Designing a minibinder against ribosomal protein bL25

The target is the bacterial large ribosomal subunit protein bL25.

Target sequence: MVDVITIPATLRTEFGKGYARRVRANDKIPAVIYGHGAEPLHVILPGHEMMLASRNSNAVLDINVDGEGHLAMIKEVQRHAVRPEILHIDLLTVRRGERVEVEIPVHVEGEVAPTAIHNVEENVLVVEADALKVPEYLTVDITDLEVGEHVYAKDVTLPGNVTLVSDPELLVVNVSEPVEQDLGEESETEEEGAEGEKPAESTGEEPGDDE

Starting binder sequence: PPYMTEERYREIVAMARRFAREHGESPIALGMVHSLLVFRYDTGDLDYVIARLRRLAREGEISPELARFVIRRLRQ

This is the structural model for those sequences.
């Protein structure tokens, strides 16, 4: 059983720009807890603890509201458009044994074969998992994959009772041939002759006649 | 005005709750609406809330009827 982090909270009784701004000035964040037939519950959360928890979007928290515990996941984080400030948090209640659909980051490990390069086409997959057993990330090992040995969502190893929801044919890692222009100097055929050109920057160019 | 009175906020919350009950909306849909209503009240950002309500309806998280009902009340 995964240990669930307890977050102390208080019932929110005042609302509006002045109150909400004062709450955030005191390192607290307004939030709402909802789900499973209960009326929405407006609470005030400790800002520092929630800022850390928001980095793991799949975390389940035990929100203790004046002595009453609520298991919840972060459903949404409302942020200021300009300033790096969390303005409000949505918490969706979960029950033990409940399965949820979540997005899980994909981490690529290893190096493809020397003749190939890779490009990560999708950095998340949608899966269904037990709410209390959601992995923090999925690992894809690309070691020694050769040109054309792509990785699709169906090829990603899923732990335990995790079930893929994303399209099984979704391309996750593309393994292809290196682009030689990007590996060396572009030499070539620009007009100006000698082409063997130069080392640093090259986008395949068109201009030859701009001089 | 960019902000609403507390009285108007509570009125819209009550109307949304009654609408959701009468039309059989899920508790999660009502919770999302409550979250956006308090966000509107706390920040005054009507455009953000309208955009989010429309997105939730397109994604099937709330009914289009609930979204339209709430948006109409916010614009009054």
């Amino acid at each position: 059983m995964v240990d669930v982090i307890t977050i102390p909270a208080t019932l929110r009784t005042e609302f509006g720009k002045g109150y909400a701004r004062r709450v955030r000035a005191n390192d607290k964040i307004p939030a709402v807890i909802y789900g499973h037939g209960a009326e929405p519950l407006h609470v005030i959360l400790p800002g520092h603890e929630m800022m850390l928890a928001s980095r793991n979007s799949n975390a389940v928290l035990d929100i203790n509201v004046d002595g009453e515990g609520h298991l919840a996941m972060i459903k949404e984080v409302q942020r200021h458009a300009v300033r790096p400030e969390i303005l409000h948090i949505d918490l969706l209640t979960v029950r033990r044994g409940e399965r949820v659909e979540v997005e899980i980051p994909v981490h690529v490990e290893g190096e493809v074969a020397p003749t190939a390069i890779h490009n990560v086409e999708e950095n998340v997959l949608v899966v269904e998992a037990d709410a209390l057993k959601v992995p923090e990330y999925l690992t894809v090992d690309i070691t020694d994959l050769e040109v054309g040995e792509h990785v699709y969502a169906k090829d990603v190893t899923l732990p335990g009772n995790v079930t893929l929801v994303s399209d099984p044919e979704l391309l996750v890692v593309n393994v292809s041939e290196p682009v030689e222009q990007d590996l060396g100097e572009e030499s070539e055929t620009e007009e100006e002759g000698a082409e063997g050109e130069k080392p640093a920057e090259s986008t395949g160019e068109e201009p030859g006649d701009d001089e | 005005p960019p902000y609403m009175t507390e009285e108007r906020y509570r009125e819209i919350v009550a109307m949304a709750r009654r609408f959701a009950r009468e039309h059989g909306e899920s508790p999660i849909a009502l919770g999302m609406v409550h979250s956006l209503l308090v966000f509107r009240y706390d920040t005054g950002d009507l455009d953000y809330v309208i955009a989010r309500l429309r997105r939730l309806a397109r994604e099937g998280e709330i009914s289009p009827e609930l979204a339209r009902f709430v948006i109409r009340r916010l614009r009054q």

All structures and changes in binding described here are computed predictions, and none has been measured.

What happens with Tyr48Phe, in the binder's third helix, where the tyrosine rests against the target's Gln78 and hydrogen-bonds to it?

The swap is predicted to be neutral, so the starting design stays. Phenylalanine keeps the contact with Gln78 but cannot make the hydrogen bond, which suggests that the hydroxyl adds little.

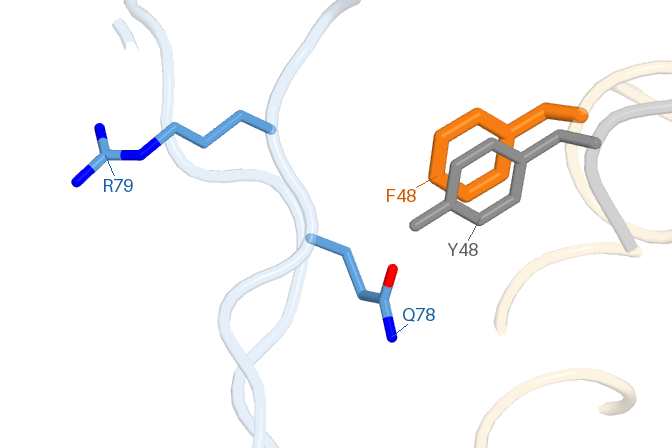
Tyr48Phe beside target Gln78 and Arg79, with the old side chain in gray, the new one in orange and target residues in blue. These views use one predicted model apiece and draw its polar contacts as dashes; a bond that most other predictions lack is treated as absent in the text.

How does Arg52Thr fare, replacing an arginine in the same helix that forms a salt bridge with target Glu76?

Modelled binding is about the same, and the swap is not kept. Threonine finds no steady partner, and binder Tyr3 also loses a contact with target Lys17. The salt bridge appears dispensable, as charge pairs exposed to water often are.

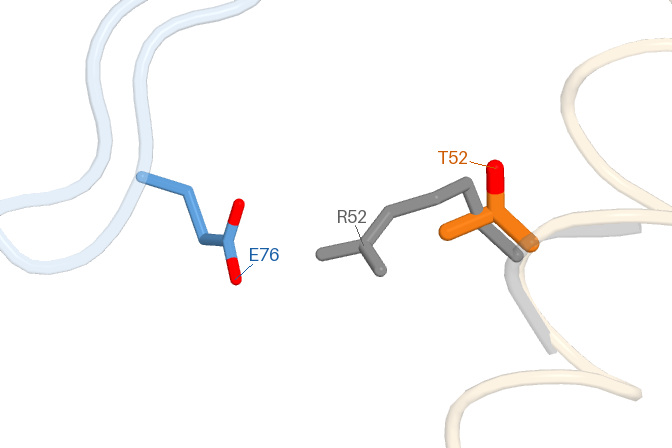
Arg52Thr beside target Glu76.

In the binder's second helix, His34 lies against target Pro40. What does His34Phe do?

This variant is also predicted to be neutral and is set aside. Phenylalanine still meets Pro40, while binder Tyr3 again loses a contact with target Lys17. One flat ring seems to serve about as well as another here.

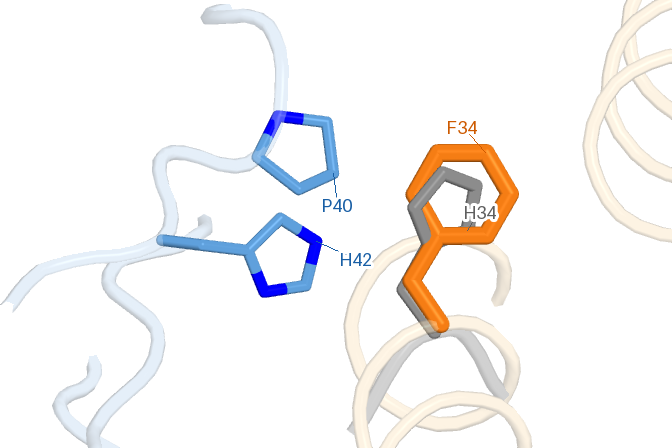
His34Phe near target Pro40 and His42.

And if the same histidine beside target Pro40 is replaced through His34Ile?

The modelled interaction gets stronger, making this the best design so far. Isoleucine touches the same proline, so the contacts alone do not explain the gain. Its branched side chain may fit there better than a ring.

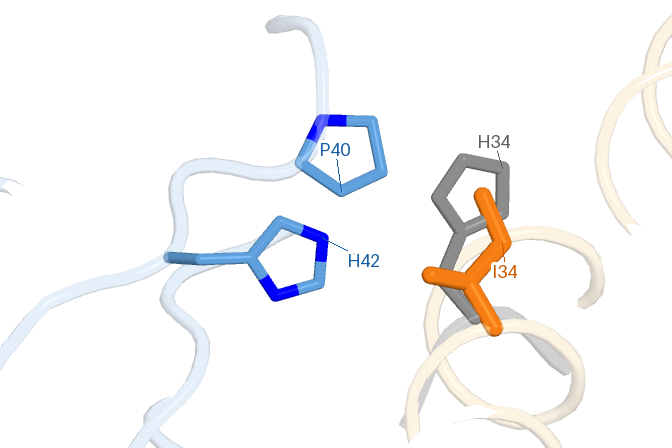
His34Ile near target Pro40 and His42.

Further along that helix, binder Tyr41 leans on Phe15 and Gly16 in a target loop. What follows from Tyr41Ser?

The swap is predicted to be deleterious, and tyrosine stays. The serine's backbone hydrogen-bonds to that of target Lys17, but the contacts with Phe15 and Gly16 disappear. The new bond probably cannot make up for the surface the ring covers.

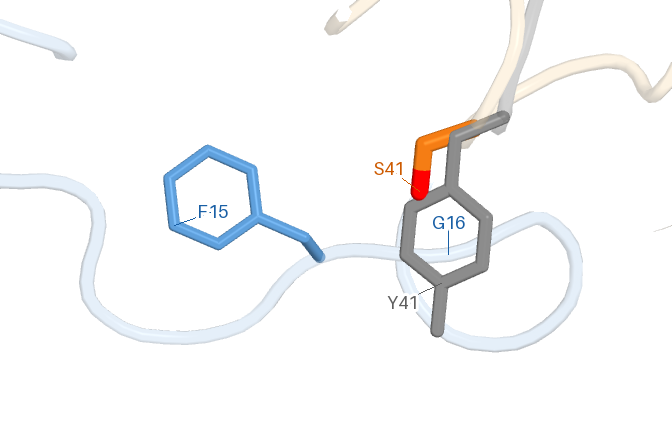
Tyr41Ser beside target Phe15 and Gly16.

What about Pro27Val + Met32Asp + Phe39Tyr, at second-helix positions that touch target Gly37, Tyr34 and Leu87, respectively?

The modelled interaction gets much weaker, and the variant is dropped. Yet Val27 reaches target Gly35 as well as Gly37, Asp32 makes a hydrogen bond to target Tyr34 and a salt bridge to Lys75, and Tyr39 touches target Gln78 and Leu87. These contacts do not account for the loss. Stripping water from the new polar groups may be costly, but the variant does not single out a cause.

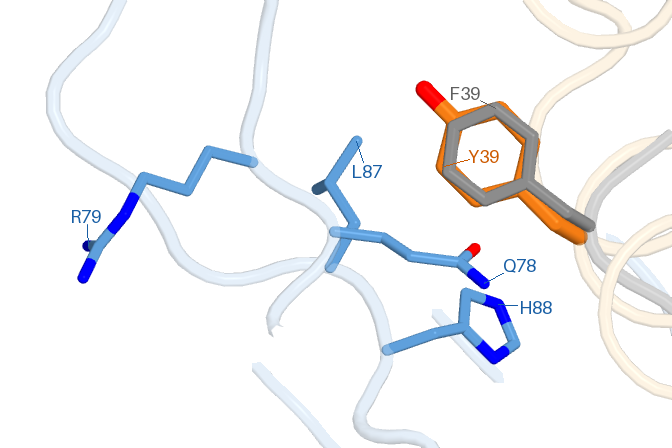
Phe39Tyr, one of the three swaps, among target Gln78, Arg79, Leu87 and His88.

Does Ile28Val, which shortens a binder side chain resting on target Leu92, make a difference?

Predicted binding hardly moves, so isoleucine remains. Valine still reaches Leu92, and either branched hydrophobic residue seems adequate for this contact.

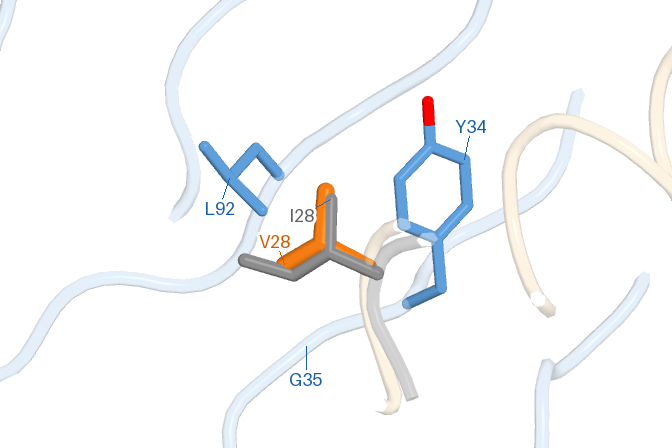
Ile28Val near target Tyr34, Gly35 and Leu92.

What does Phe39Tyr do alone, adding a hydroxyl to the binder ring that sits against target Leu87?

It weakens the modelled interaction and is not carried forward. Tyrosine keeps the Leu87 contact and adds one with target Gln78, but its hydroxyl may shed water without gaining a hydrogen bond. This could explain part of the larger loss in the earlier triple swap.

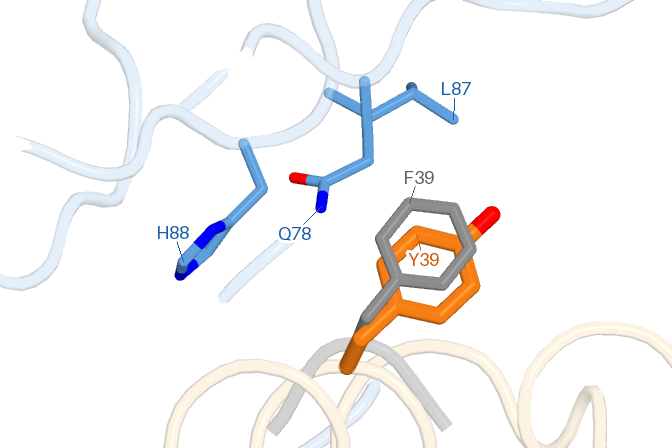
Phe39Tyr near target Gln78, Leu87 and His88.

Binder Asp42, in the second helix, forms a salt bridge with target Arg12, hydrogen-bonds to the backbone of Gly16 and touches Ala20. How does Asp42Glu compare?

The prediction is neutral, and aspartate is retained. Glutamate preserves those interactions and also lies against Gly16, while binder Val38 gains a contact with target His88. The site apparently accepts a carboxylate at either length.

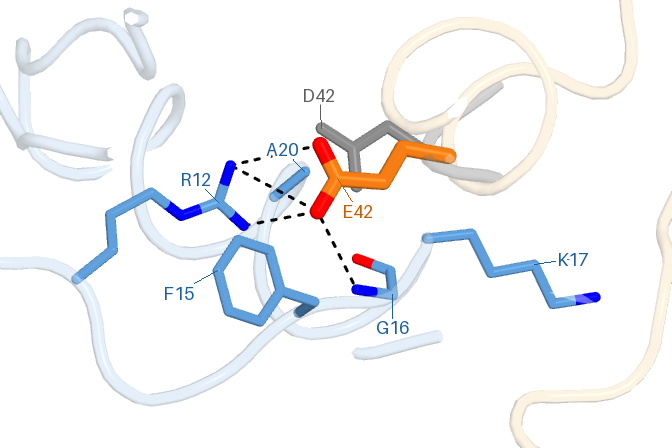
Asp42Glu among target Arg12, Gly16 and Ala20.

What comes of Met32Gln, where the binder's methionine lies against target Tyr34?

The swap is predicted to be beneficial and joins His34Ile in the best design so far. Glutamine has the same partner, so the contacts leave the gain unexplained. An uncharged amide may suit the partly polar surroundings near target Tyr34 and Lys75.

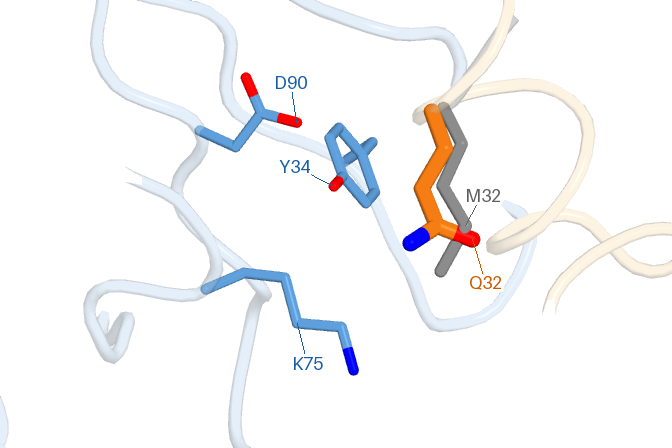
Met32Gln near target Tyr34, Lys75 and Asp90.

Binder Tyr41 and Asp42 meet the target around Arg12, Phe15 and Gly16, while Glu61, in a binder loop, pairs with target Lys75. What is the effect of Tyr41Asp + Asp42Glu + Glu61Asp?

The combination is predicted to be strongly deleterious and is discarded. The binder can no longer be placed reliably on the target, so no new contacts can be described. Losing the ring at 41 is a plausible cause, given the serine result, though adjacent acids or the shorter side chain at 61 could contribute.

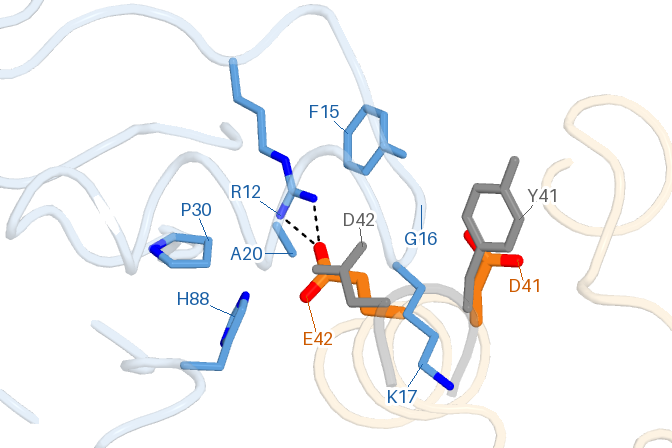
Tyr41Asp and Asp42Glu with target Arg12, Phe15, Gly16 and Lys17.

What about Arg17Ala + Gln32Met + Asp42Tyr? Binder Arg17, in the first helix, forms a salt bridge with target Glu39, Gln32 touches target Tyr34, and Asp42 pairs with target Arg12.

Modelled binding falls sharply, and none of the swaps is kept. Again there is no trustworthy arrangement of the complex. The variant removes the charges behind both salt bridges and undoes a favorable swap, so the loss may have several sources.

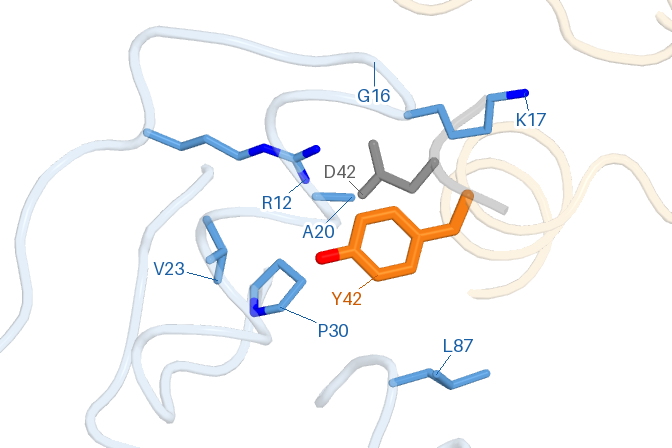
Asp42Tyr with target Arg12, Gly16, Lys17 and Ala20.

How does Pro2Ser + Ile34Tyr + Tyr41Gln turn out? Binder Pro2 sits in a loop with no steady partner, Ile34 touches target Pro40, and Tyr41 covers target Phe15 and Gly16.

The modelled interaction becomes far weaker, leaving the best design so far unchanged. Ser2 makes no lasting contact and the binder's new Tyr34 still meets Pro40, but Gln41 touches only Gly16. Losing Phe15 is a likely factor, as with serine, although putting a ring back at 34 may also cost something.

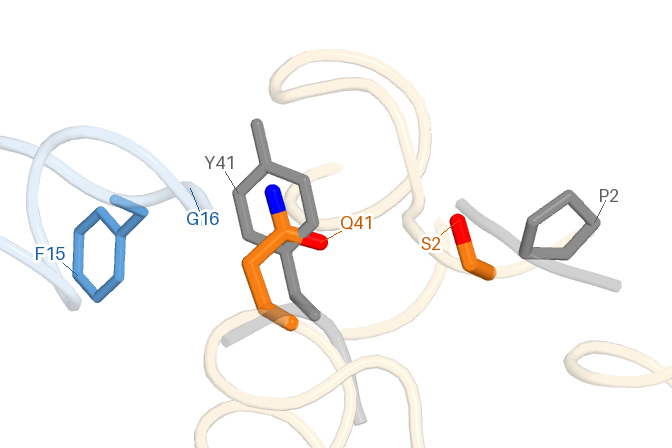
Tyr41Gln and Pro2Ser, with target Phe15 and Gly16.

What happens with Tyr3Asn + Pro27Ser + Leu30Phe? In the best design so far, Pro27 touches target Gly37, while Tyr3 in the opening loop and Leu30 in the second helix have no steady target contact.

Together they are predicted to be beneficial, and all three are carried forward. Asn3 touches and hydrogen-bonds to target Lys17. Ser27 sits against target Gly35 and Gly37 and hydrogen-bonds to the backbone of His36 and Gly37, while Phe30 reaches target Pro40. Serine can donate hydrogen bonds where proline cannot, and phenylalanine offers a broad nonpolar face, but the credit cannot be divided among the swaps.

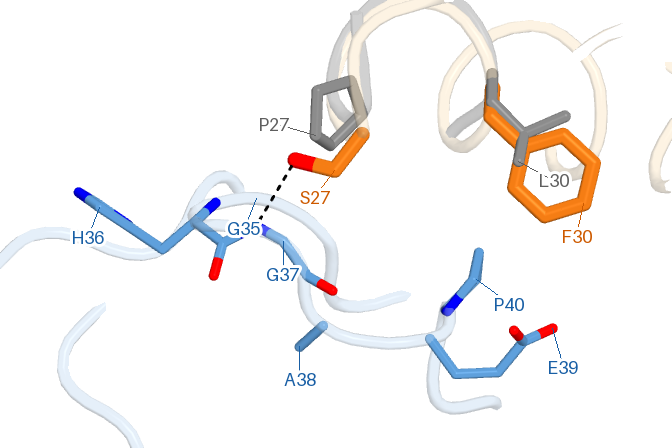
Pro27Ser and Leu30Phe along the target loop from Gly35 to Pro40.

What does Ile34Glu + Tyr41Phe + Glu59Arg bring? Binder Ile34 rests on target Pro40 and Tyr41 on target Phe15 and Gly16, while Glu59 in the third helix has no steady partner.

The net effect is predicted to be neutral, and the variant is not adopted. Glu34 touches target Pro40 and His42, hydrogen-bonding to the latter. Phe41 keeps the tyrosine's contacts, and Arg59 stays unengaged. Elsewhere, binder Ser27 loses touch with target Gly35, and binder Ser35 loses a hydrogen bond to target Gln78. The ring at 41 seems to matter more than its hydroxyl, though gains and losses may be cancelling.

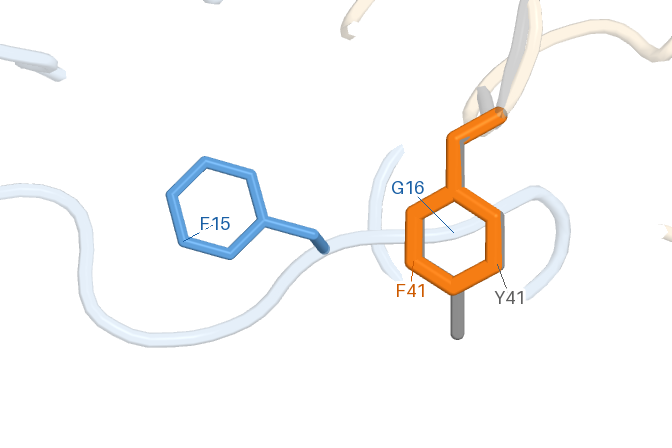
Tyr41Phe beside target Phe15 and Gly16.

The best design overall carries Tyr3Asn + Pro27Ser + Leu30Phe + Met32Gln + His34Ile. Its predicted binding is much stronger than that of the start, and its interface is modelled with confidence.

Final binder sequence: PPNMTEERYREIVAMARRFAREHGESSIAFGQVISLLVFRYDTGDLDYVIARLRRLAREGEISPELARFVIRRLRQ

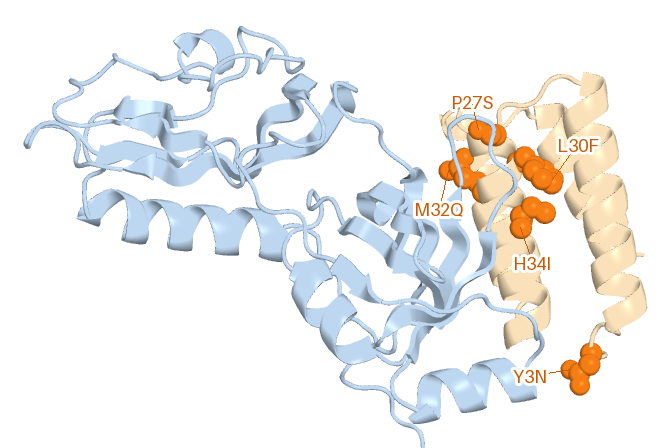
The final complex, with the target in pale blue, the binder in pale orange and the side chains that differ from the start as orange spheres.

So what does this target want from a binder?

The predictions favor an interface carried mainly by the binder's second helix. Toward one end, they favor an aromatic ring at 41 against target Phe15 and Gly16, phenylalanine at 39 against target Leu87, and probably an acid of either length at 42 facing target Arg12. In the middle, isoleucine at 34 beside target Pro40 and glutamine at 32 beside target Tyr34 each improve modelled binding. Isoleucine or valine serves at 28, against target Leu92. Serine at 27, phenylalanine at 30 and asparagine at 3 are favored as a group, all engaging target loops.

The predictions argue against tyrosine at binder position 39 and against trading the ring at 41 for a smaller polar side chain. Aspartate at 32 and tyrosine at 42 are suspect, though both appear only in combinations. The hydroxyl at 48 and the salt bridge from 52 seem optional, and extra contacts alone do not guarantee stronger predicted binding.